# A nanobody against a head decoration protein

## The starting design and how it sits

The starting design is a 113-residue nanobody (VHH) directed at a head decoration protein from Gammaproteobacteria. All structures and binding effects described here come from computed predictions, with no laboratory measurement behind them.

Target sequence: MPVMTEPVHAGEFIVSEGNNSISRELVELAADLTLLPGTILGKNTSTDVYGPLDPAADTGLQMAAGVLWDHVTTDATGGEGVIIARLAEVDQELLVWPEGITDEQKTTAVSELTSLDIILRTGEQG

Starting nanobody: DVQLQASGGGSVQAGGSLRLSCVASQNILSILFMGWYRQVPGSQRERVALIFEDQTRYAGSVEGRFTISRDNAKNSIYLQMNNLKPEDSAVYYCRAHSGRDYWGQGTQVTVSS

The predicted pose of the binder on its target:
């Protein structure tokens, strides 16, 4: 059965968020990326540069720190993007996880997002 | 599709000022963020300033001298460039991000020592 949804759009994963722009931040992104809206990001704690969540890292990128708002492509010098950094409800099914993430690592990342008041909602009631 | 028209470049002596303007073809409230970049021939394009709602970011080399601003009624962003230095000489490009990047044609800034 073909997916009948439109192409992924900026902020499509948002269910609700705090007033106005309190939840959104313009941040620096690492070099050589092509990312989709809903990509879970970590932050390098030494440089404050965001990149895709990397559970195997030890730079800070292993800790979920936000969710990318819109498509972004960065070149060899890096780039910028808007993220959901706090105070939002997001559709769990629209999030983009790193390839190869385990269920345990995903649970940890969900807990980290929850500590930022980023709440994952699911279409399944359980 | 976003079309961007940059203007305001020119020649100026070191220490002088210029103001760049960039007009967008659609309501800039519907554009996620916008900014200014610059490029010297043979080099990579360099980020100068970005604006997203009330948030701004600047390259370290221009902070305190350049100011990005937005006028929603005119669908425009501006770059006020003060205390210009010869190293600020470049072609300046306007950027808009809305699902992808859109770039204006450049406007030349030349700063003589």
């Amino acid at each position: 059965m073909p997916v009948m949804t439109e192409p992924v759009h900026a902020g499509e994963f948002i269910v609700s968020e705090g007033n106005n722009s309190i939840s959104r931040e313009l941040v620096e992104l690492a070099a050589d990326l092509t990312l989709l809206p809903g990509t879970i990001l970590g932050k390098n704690t030494s440089t404050d540069v965001y990149g895709p969540l990397d559970p195997a890292a030890d730079t800070g990128l292993q800790m979920a720190a936000g969710v990318l708002w819109d498509h972004v492509t960065t070149d060899a010098t890096g780039g910028e993007g808007v993220i959901i950094a706090r105070l939002a409800e997001v559709d769990q099914e629209l999030l983009v996880w790193p390839e190869g993430i385990t269920d345990e690592q995903k649970t940890t990342a969900v807990s980290e997002l929850t500590s930022l008041d980023i709440i994952l909602r699911t279409g399944e009631q359980g | 599709d976003v079309q961007l028209q940059a203007s305001g470049g020119g020649s100026v002596q070191a220490g002088g000022s210029l103001r760049l303007s960039c007009v967008a073809s659609q309501n800039i409230l519907s554009i996620l963020f916008m900014g200014w970049y610059r490029q010297v021939p043979g080099s990579q394009r360099e980020r100068v300033a970005l604006i997203f709602e009330d948030q701004t970011r600047y390259a370290g080399s221009v902070e305190g001298r350049f100011t990005i601003s937005r006028d929603n009624a005119k669908n425009s962003i501006y770059l006020q460039m003060n205390n210009l230095k010869p190293e600020d000489s470049a072609v300046y490009y306007c950027r808009a991000h809305s699902g992808r990047d859109y770039w204006g044609q450049g406007t030349q800034v030349t700063v003589s020592s």

Residues are numbered sequentially along each chain, without an antibody numbering scheme.

The nanobody lies across target strands bearing R24 to E28 and E80 to V82. From CDR1, L32 and F33 cover a largely hydrophobic patch that includes target L26, W69 and V82. CDR2 runs beside target R24 and L26, while CDR3 hydrogen-bonds to the target loop at D70 and H71. Binder R47, R57 and R95 form salt bridges to an acidic area made by target E28 and E80.

Each trial alters the best design so far, called the reference. Changed residues always belong to the binder.

## CDR2 and the contacts at the target loop

Trial 1 makes L50Y and G99L. L50 rests against target L26 and E80, and the backbone of G99 hydrogen-bonds to target D70. Predicted binding goes down sharply. The variant cannot be placed reliably on the target, so its contacts are unknown. Either larger side chain could crowd the interface.

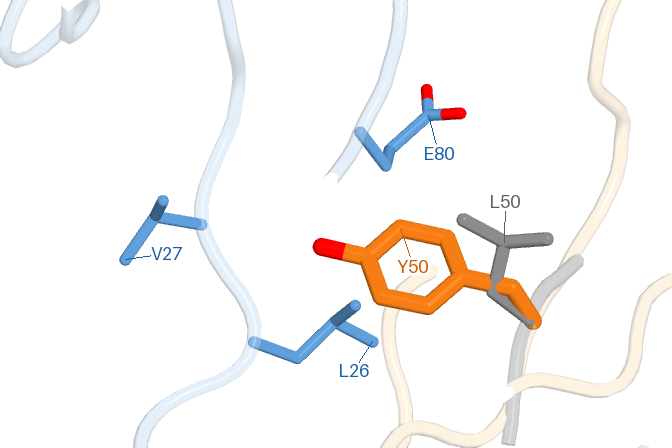
L50Y is shown near target L26, V27 and E80, with the variant laid onto the earlier design's pose, the old side chain gray, the new one orange and target residues blue. Throughout, dashed lines are the polar contacts of just the one model drawn; some don't hold up in repeat predictions, and the text doesn't count them.

Consider S98L in trial 2, at a serine that only grazes target D70. Relative to the reference, predicted affinity is neither raised nor lowered. Leucine makes the same marginal contact, suggesting that the extra hydrophobic surface has little to bury itself against. The starting design remains the reference.

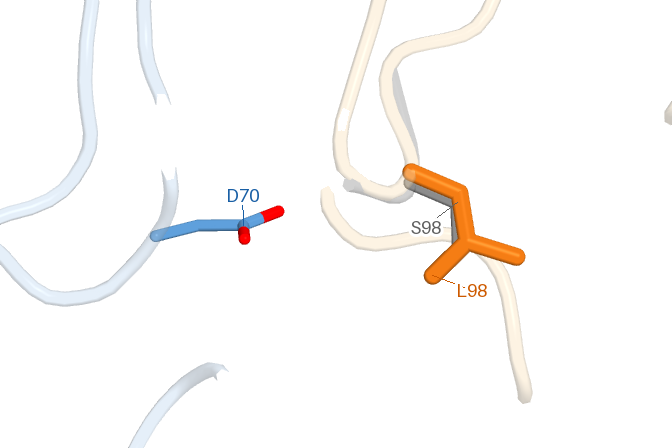
S98L is shown beside target D70.

Trial 3 pairs E53D with R57G. E53 hydrogen-bonds to target S21, while R57 lies on target L26 and forms a salt bridge with E28. In silico, the pair should lower affinity. Neither new residue keeps a consistent hold on the target, probably because aspartate has less reach and glycine has no side chain to offer.

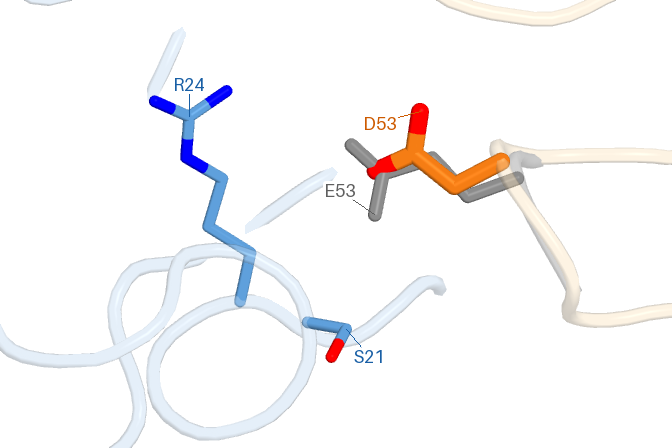
E53D is shown near target S21 and R24.

Trial 4 combines L32V with G99Y. L32 nestles against target W69, D70 and V82, and G99 makes its backbone bond to D70. The variant is predicted to bind worse. V32 keeps the same neighbours, but Y99 trades the bond for contact with target P7 and H71, and binder F33 loses target V82. The added aromatic contact apparently does not repay these losses.

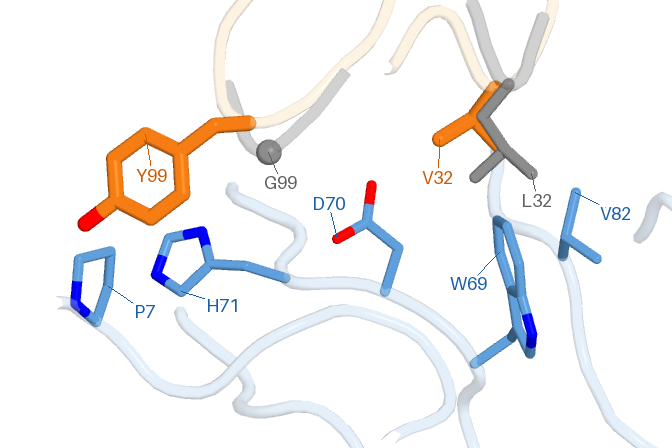
L32V and G99Y are shown with target P7, W69, D70, H71 and V82.

Trial 5 makes H97K and G99H. Both original residues hydrogen-bond to target D70, and H97 also bonds to the backbone of target H71. Predicted binding goes down. The replacements only brush the loop, while binder F33 loses target V82 and binder E53 loses its bond to target S21. Lysine might seem a natural partner for D70, but hydrogen-bond geometry may matter more here than charge.

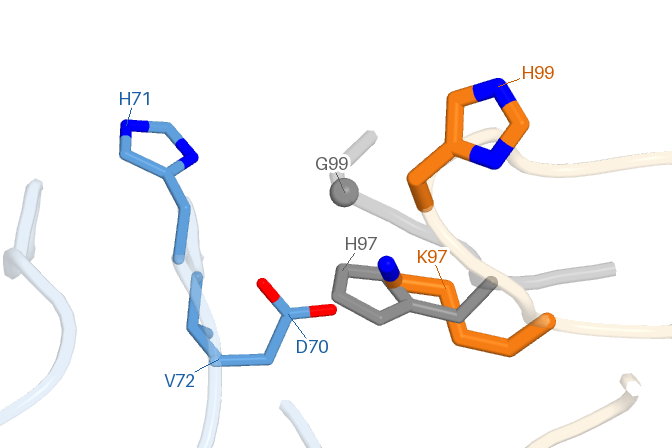
H97K and G99H are shown beside target D70, H71 and V72.

Consider F52L with G99S in trial 6. F52 covers target R24, L26 and V82, and G99 bonds to target D70. Affinity is predicted to fall. L52 no longer reaches R24, and S99 hardly meets D70. Binder L32 also loses D70, while the bonds from binder E53 to target S21 and binder H97 to target H71 disappear. Such scattered losses suggest a shift across the interface.

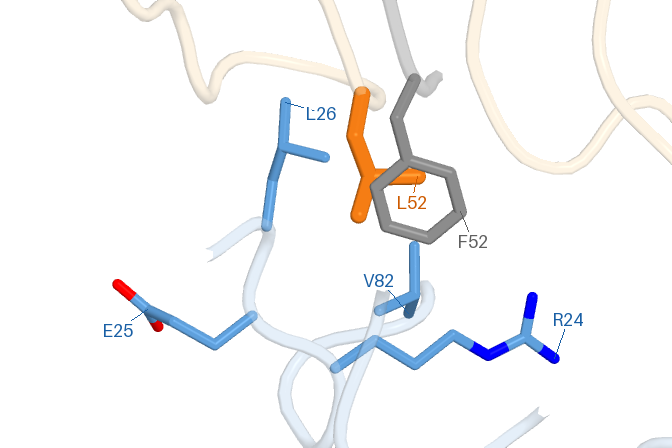
F52L is shown with target R24, E25, L26 and V82.

Trial 7 joins Q55N to G99S. Q55 hydrogen-bonds to the backbone of target R24 and L26, and G99 to target D70. In silico, the pair should lower affinity greatly. No dependable binding position emerges. G99S also appears in the milder loss of trial 6, which casts suspicion on asparagine being too short to reach the strand, though Q55N is not isolated.

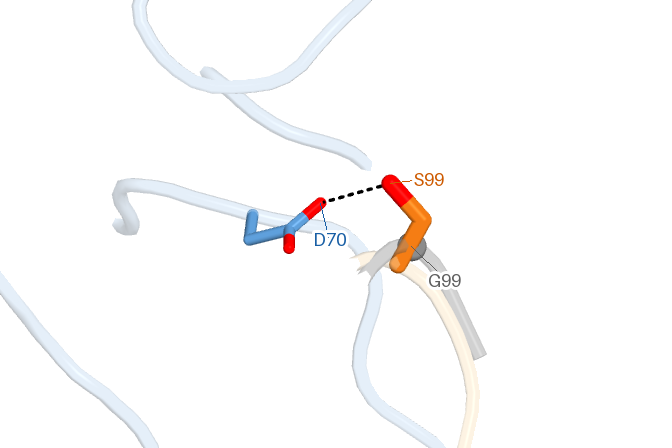
G99S is shown beside target D70.

## The hydrophobic patch and target E80

Trial 8 makes L32I and S98R. L32 contacts target W69, D70 and V82, while S98 skirts D70. The variant is predicted to bind worse. I32 keeps those partners, and R98 forms no salt bridge with D70. Binder F33 loses V82, as it does in the trial containing L32V, so the shape of residue 32 may influence how its neighbour sits.

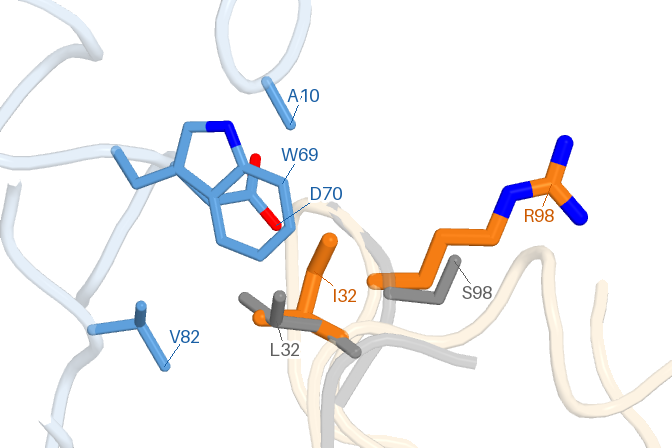
L32I and S98R are shown with target A10, W69, D70 and V82.

Trial 9 combines F33N and L50I. Both original residues lie against target L26 and E80, with F33 also reaching V82. Modelled binding goes down steeply. The complex is too uncertain for its contacts to be read. Replacing a central aromatic ring with a small polar group is a plausible cause, although isoleucine's different branching may contribute.

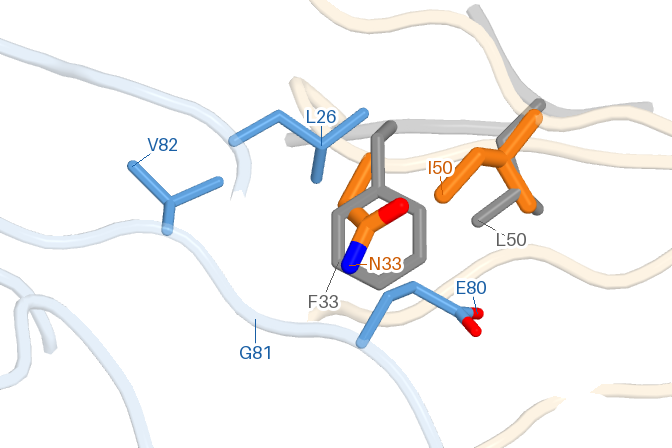
F33N and L50I are shown near target L26, E80, G81 and V82.

Consider R95K in trial 10, where the arginine forms a salt bridge with target E80. Relative to the reference, predicted affinity is raised. Lysine keeps the bridge, so the contact itself does not explain the gain. Its smaller charged group may fit more easily beside binder Y37 and R47, which also approach E80. R95K is carried forward in the new reference.

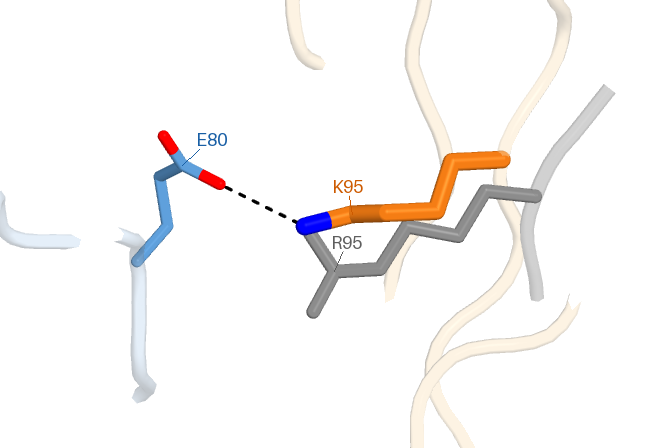
R95K is shown beside target E80.

Trial 11 makes H97G and G99L. In this reference, H97 bonds to the backbone of target H71 and leans on V72, while the G99 backbone bonds to target D70 and H71. In silico, the pair should weaken binding severely. The variant finds no trustworthy placement, plausibly because both of CDR3's holds on the loop are disturbed.

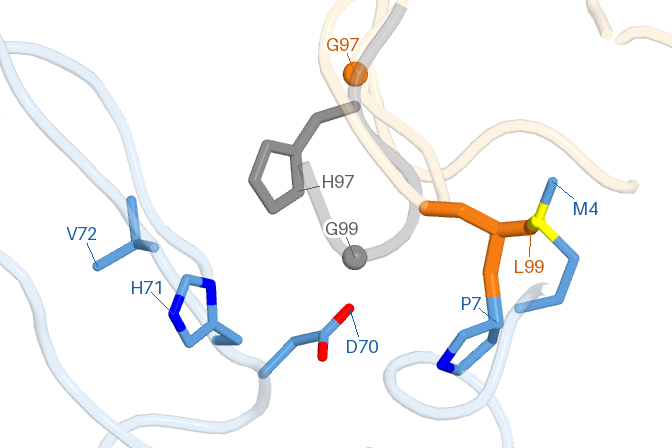
H97G and G99L are shown near target M4, P7, D70, H71 and V72.

Trial 12 tests R57L. The arginine now rests on target L26 without its earlier salt bridge. The variant is predicted to bind about equally well. L57 only skims target L26, E28 and E80, suggesting that the arginine contributes little in this setting. The change is not kept.

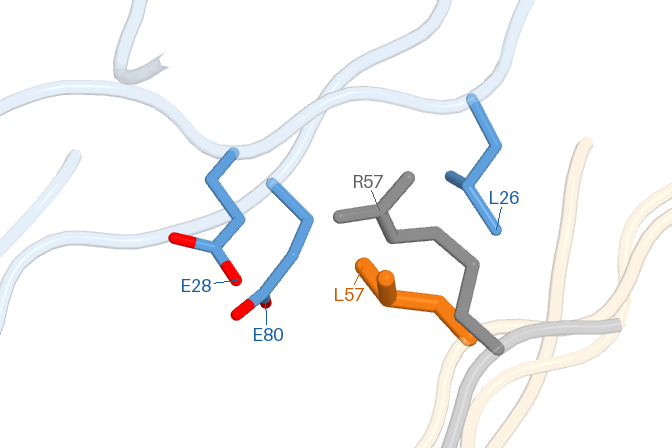
R57L is shown with target L26, E28 and E80.

## CDR1 and CDR2 along the target strands

Trial 13 pairs L32N with the reversion K95R. L32 touches target W69, D70 and V82, and K95 bridges to target E80. Predicted binding goes down. N32 stays against W69 and V82 and gains a hydrogen bond to D70, R95 keeps the bridge, and binder F33 loses V82. Undoing R95K could explain the decline, leaving asparagine's own effect unclear.

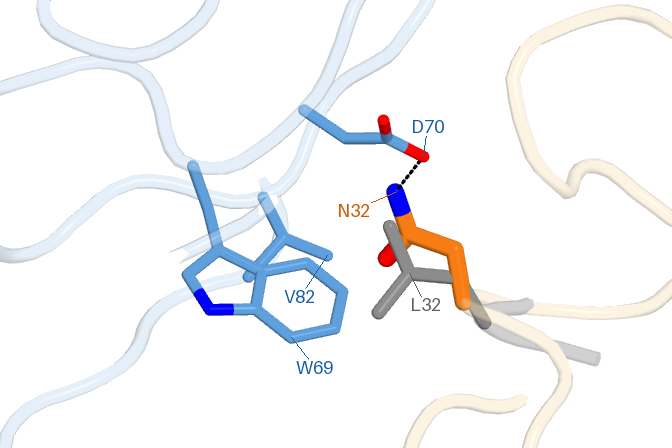
L32N is shown with target W69, D70 and V82.

Consider F33P with E53D in trial 14. F33 spans target L26, E80, G81 and V82, and E53 bonds to target S21. Predicted affinity is far lower than that of the reference. P33 retains only V82, D53 scarcely reaches S21, and binder L32 comes away from target W69, D70 and V82. Proline probably both removes the broad aromatic surface and distorts CDR1, though E53D may share the cost.

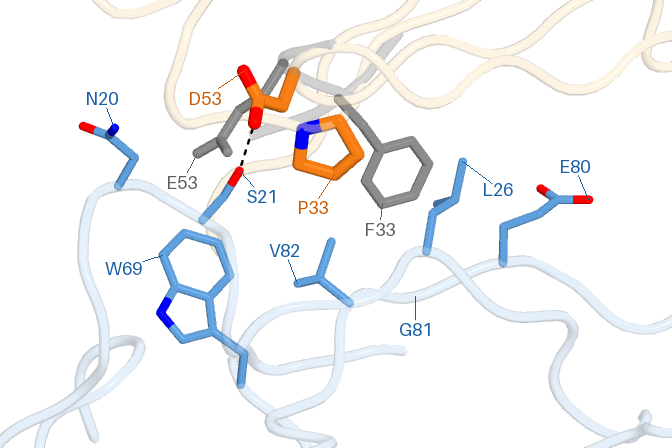
F33P and E53D are shown with target N20, S21, L26, W69, E80, G81 and V82.

Trial 15 makes L32M and Q55M. L32 sits against target W69, D70 and V82, while Q55 bonds to the backbone of target R24 and L26 and lies along E25. In silico, affinity should drop a long way. M32 keeps leucine's partners, but M55 makes only glancing contact. Binder E53 gains contact with target N20, a bond to the S21 backbone and a salt bridge with R24. These apparently cannot replace the strand bonds made by glutamine's amide.

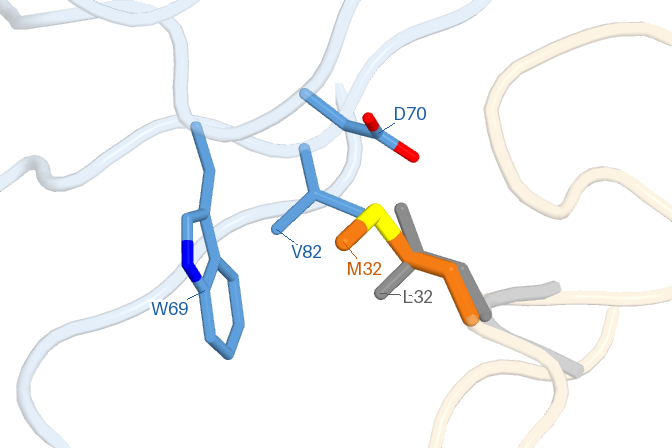
L32M is shown with target W69, D70 and V82.

Trial 16 makes L32F alone, replacing the leucine that meets target W69, D70 and V82. The variant is predicted to bind worse. Phenylalanine holds no lasting contact with the target, which suggests that its rigid ring does not fit this spot.

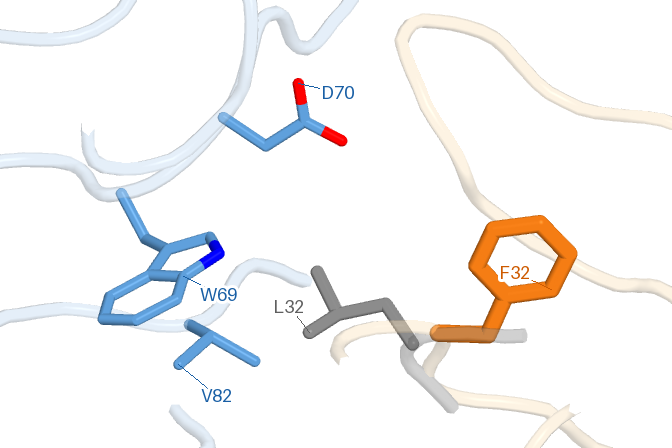
L32F is shown near target W69, D70 and V82.

Trial 17 combines L32D and L50S. L32 contacts target W69, D70 and V82, and L50 contacts target L26 and E80. Predicted binding goes up. D32 hydrogen-bonds to W69, although it lies against the like-charged D70, and S50 hydrogen-bonds to E80. Binder R57 gains a salt bridge with E80. Meanwhile, binder F33 loses V82, binder Y37 loses its bond to E80, and binder R47 loses its bridge to target E28. The new polar pairings seem to outweigh the losses, but neither change can take the credit alone. Both enter the reference.

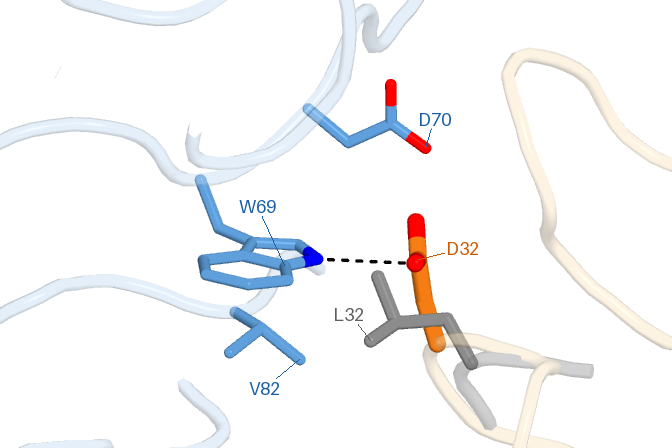
L32D is shown with target W69, D70 and V82.

Consider F52M with S98Q in trial 18. F52 covers target R24, L26 and V82, while S98 is at the fringe of target D70. Predicted affinity rises above that of the reference. M52 keeps the ring's partners and adds target E25, whereas Q98 remains peripheral. Binder D32 settles against target W69, and binder F33 regains V82. A long, flexible methionine may follow the strand better than phenylalanine or the shorter leucine, though the two changes are not separated. Both are carried forward.

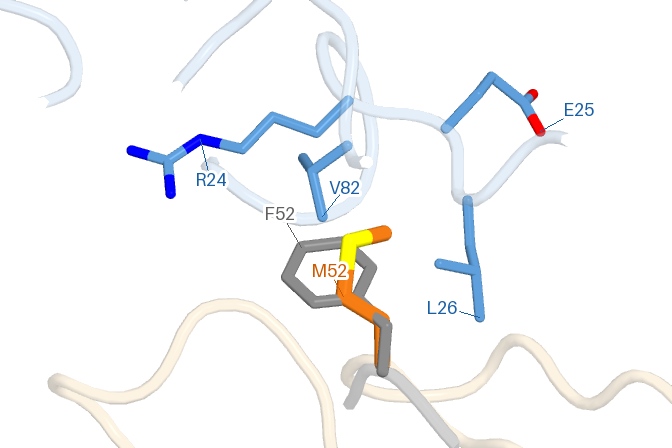
F52M is shown with target R24, E25, L26 and V82.

Trial 19 tests I51V, at a residue that makes only faint contact with target L26. In silico, it should leave affinity about the same. Valine is equally marginal, and binder F33 loses target V82 at no clear cost. The reference keeps I51.

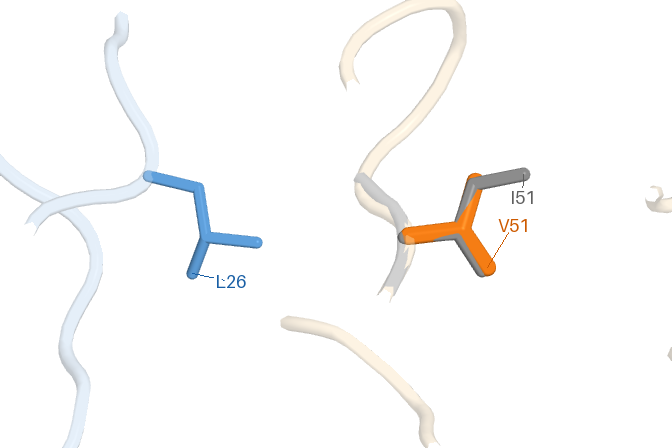
I51V is shown near target L26.

## The resulting complex

The best design is the one from trial 18, carrying L32D, L50S, F52M, R95K and S98Q. It is predicted to bind far better than the starting design, and its interface is modelled with confidence.

Final nanobody: DVQLQASGGGSVQAGGSLRLSCVASQNILSIDFMGWYRQVPGSQRERVASIMEDQTRYAGSVEGRFTISRDNAKNSIYLQMNNLKPEDSAVYYCKAHQGRDYWGQGTQVTVSS

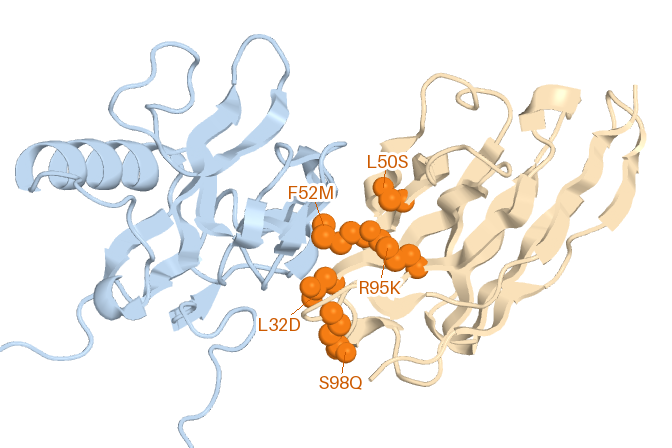
The whole final complex is shown with the target in pale blue, the binder in pale orange and the side chains that differ from the start as orange spheres.

## What this target wants from a binder

The predictions favor hydrophobic cover over target L26 and V82, supplied by an aromatic ring at binder position 33 and a flexible methionine at 52. Beside this, they favor binder Q55, whose amide reaches the backbone of target R24 and L26, and E53 near target S21. At the target's D70 and H71 loop, they favor binder H97 and G99. Every variant replacing F33, E53, Q55, H97 or G99 is predicted to bind worse, although each also carries a second change.

Around target E80, the predictions favor positive charges and a small hydrogen-bond donor: binder R47, R57 and S50 in the final design. R57 can give way to leucine in an earlier reference, so its importance is uncertain. Lysine is preferred to arginine at binder position 95, although its salt bridge is not evident in the final complex. At binder position 32, aspartate bonded to target W69 is favored in combination with S50, despite the nearby negative charge.

The predictions argue against an aromatic ring at binder position 32 and, less directly, against bulk at 50, any side chain at 99, or shortening or removing the amide side chain at 55. Binder positions 51 and 98 lie at the margin, where the single changes tried make little difference.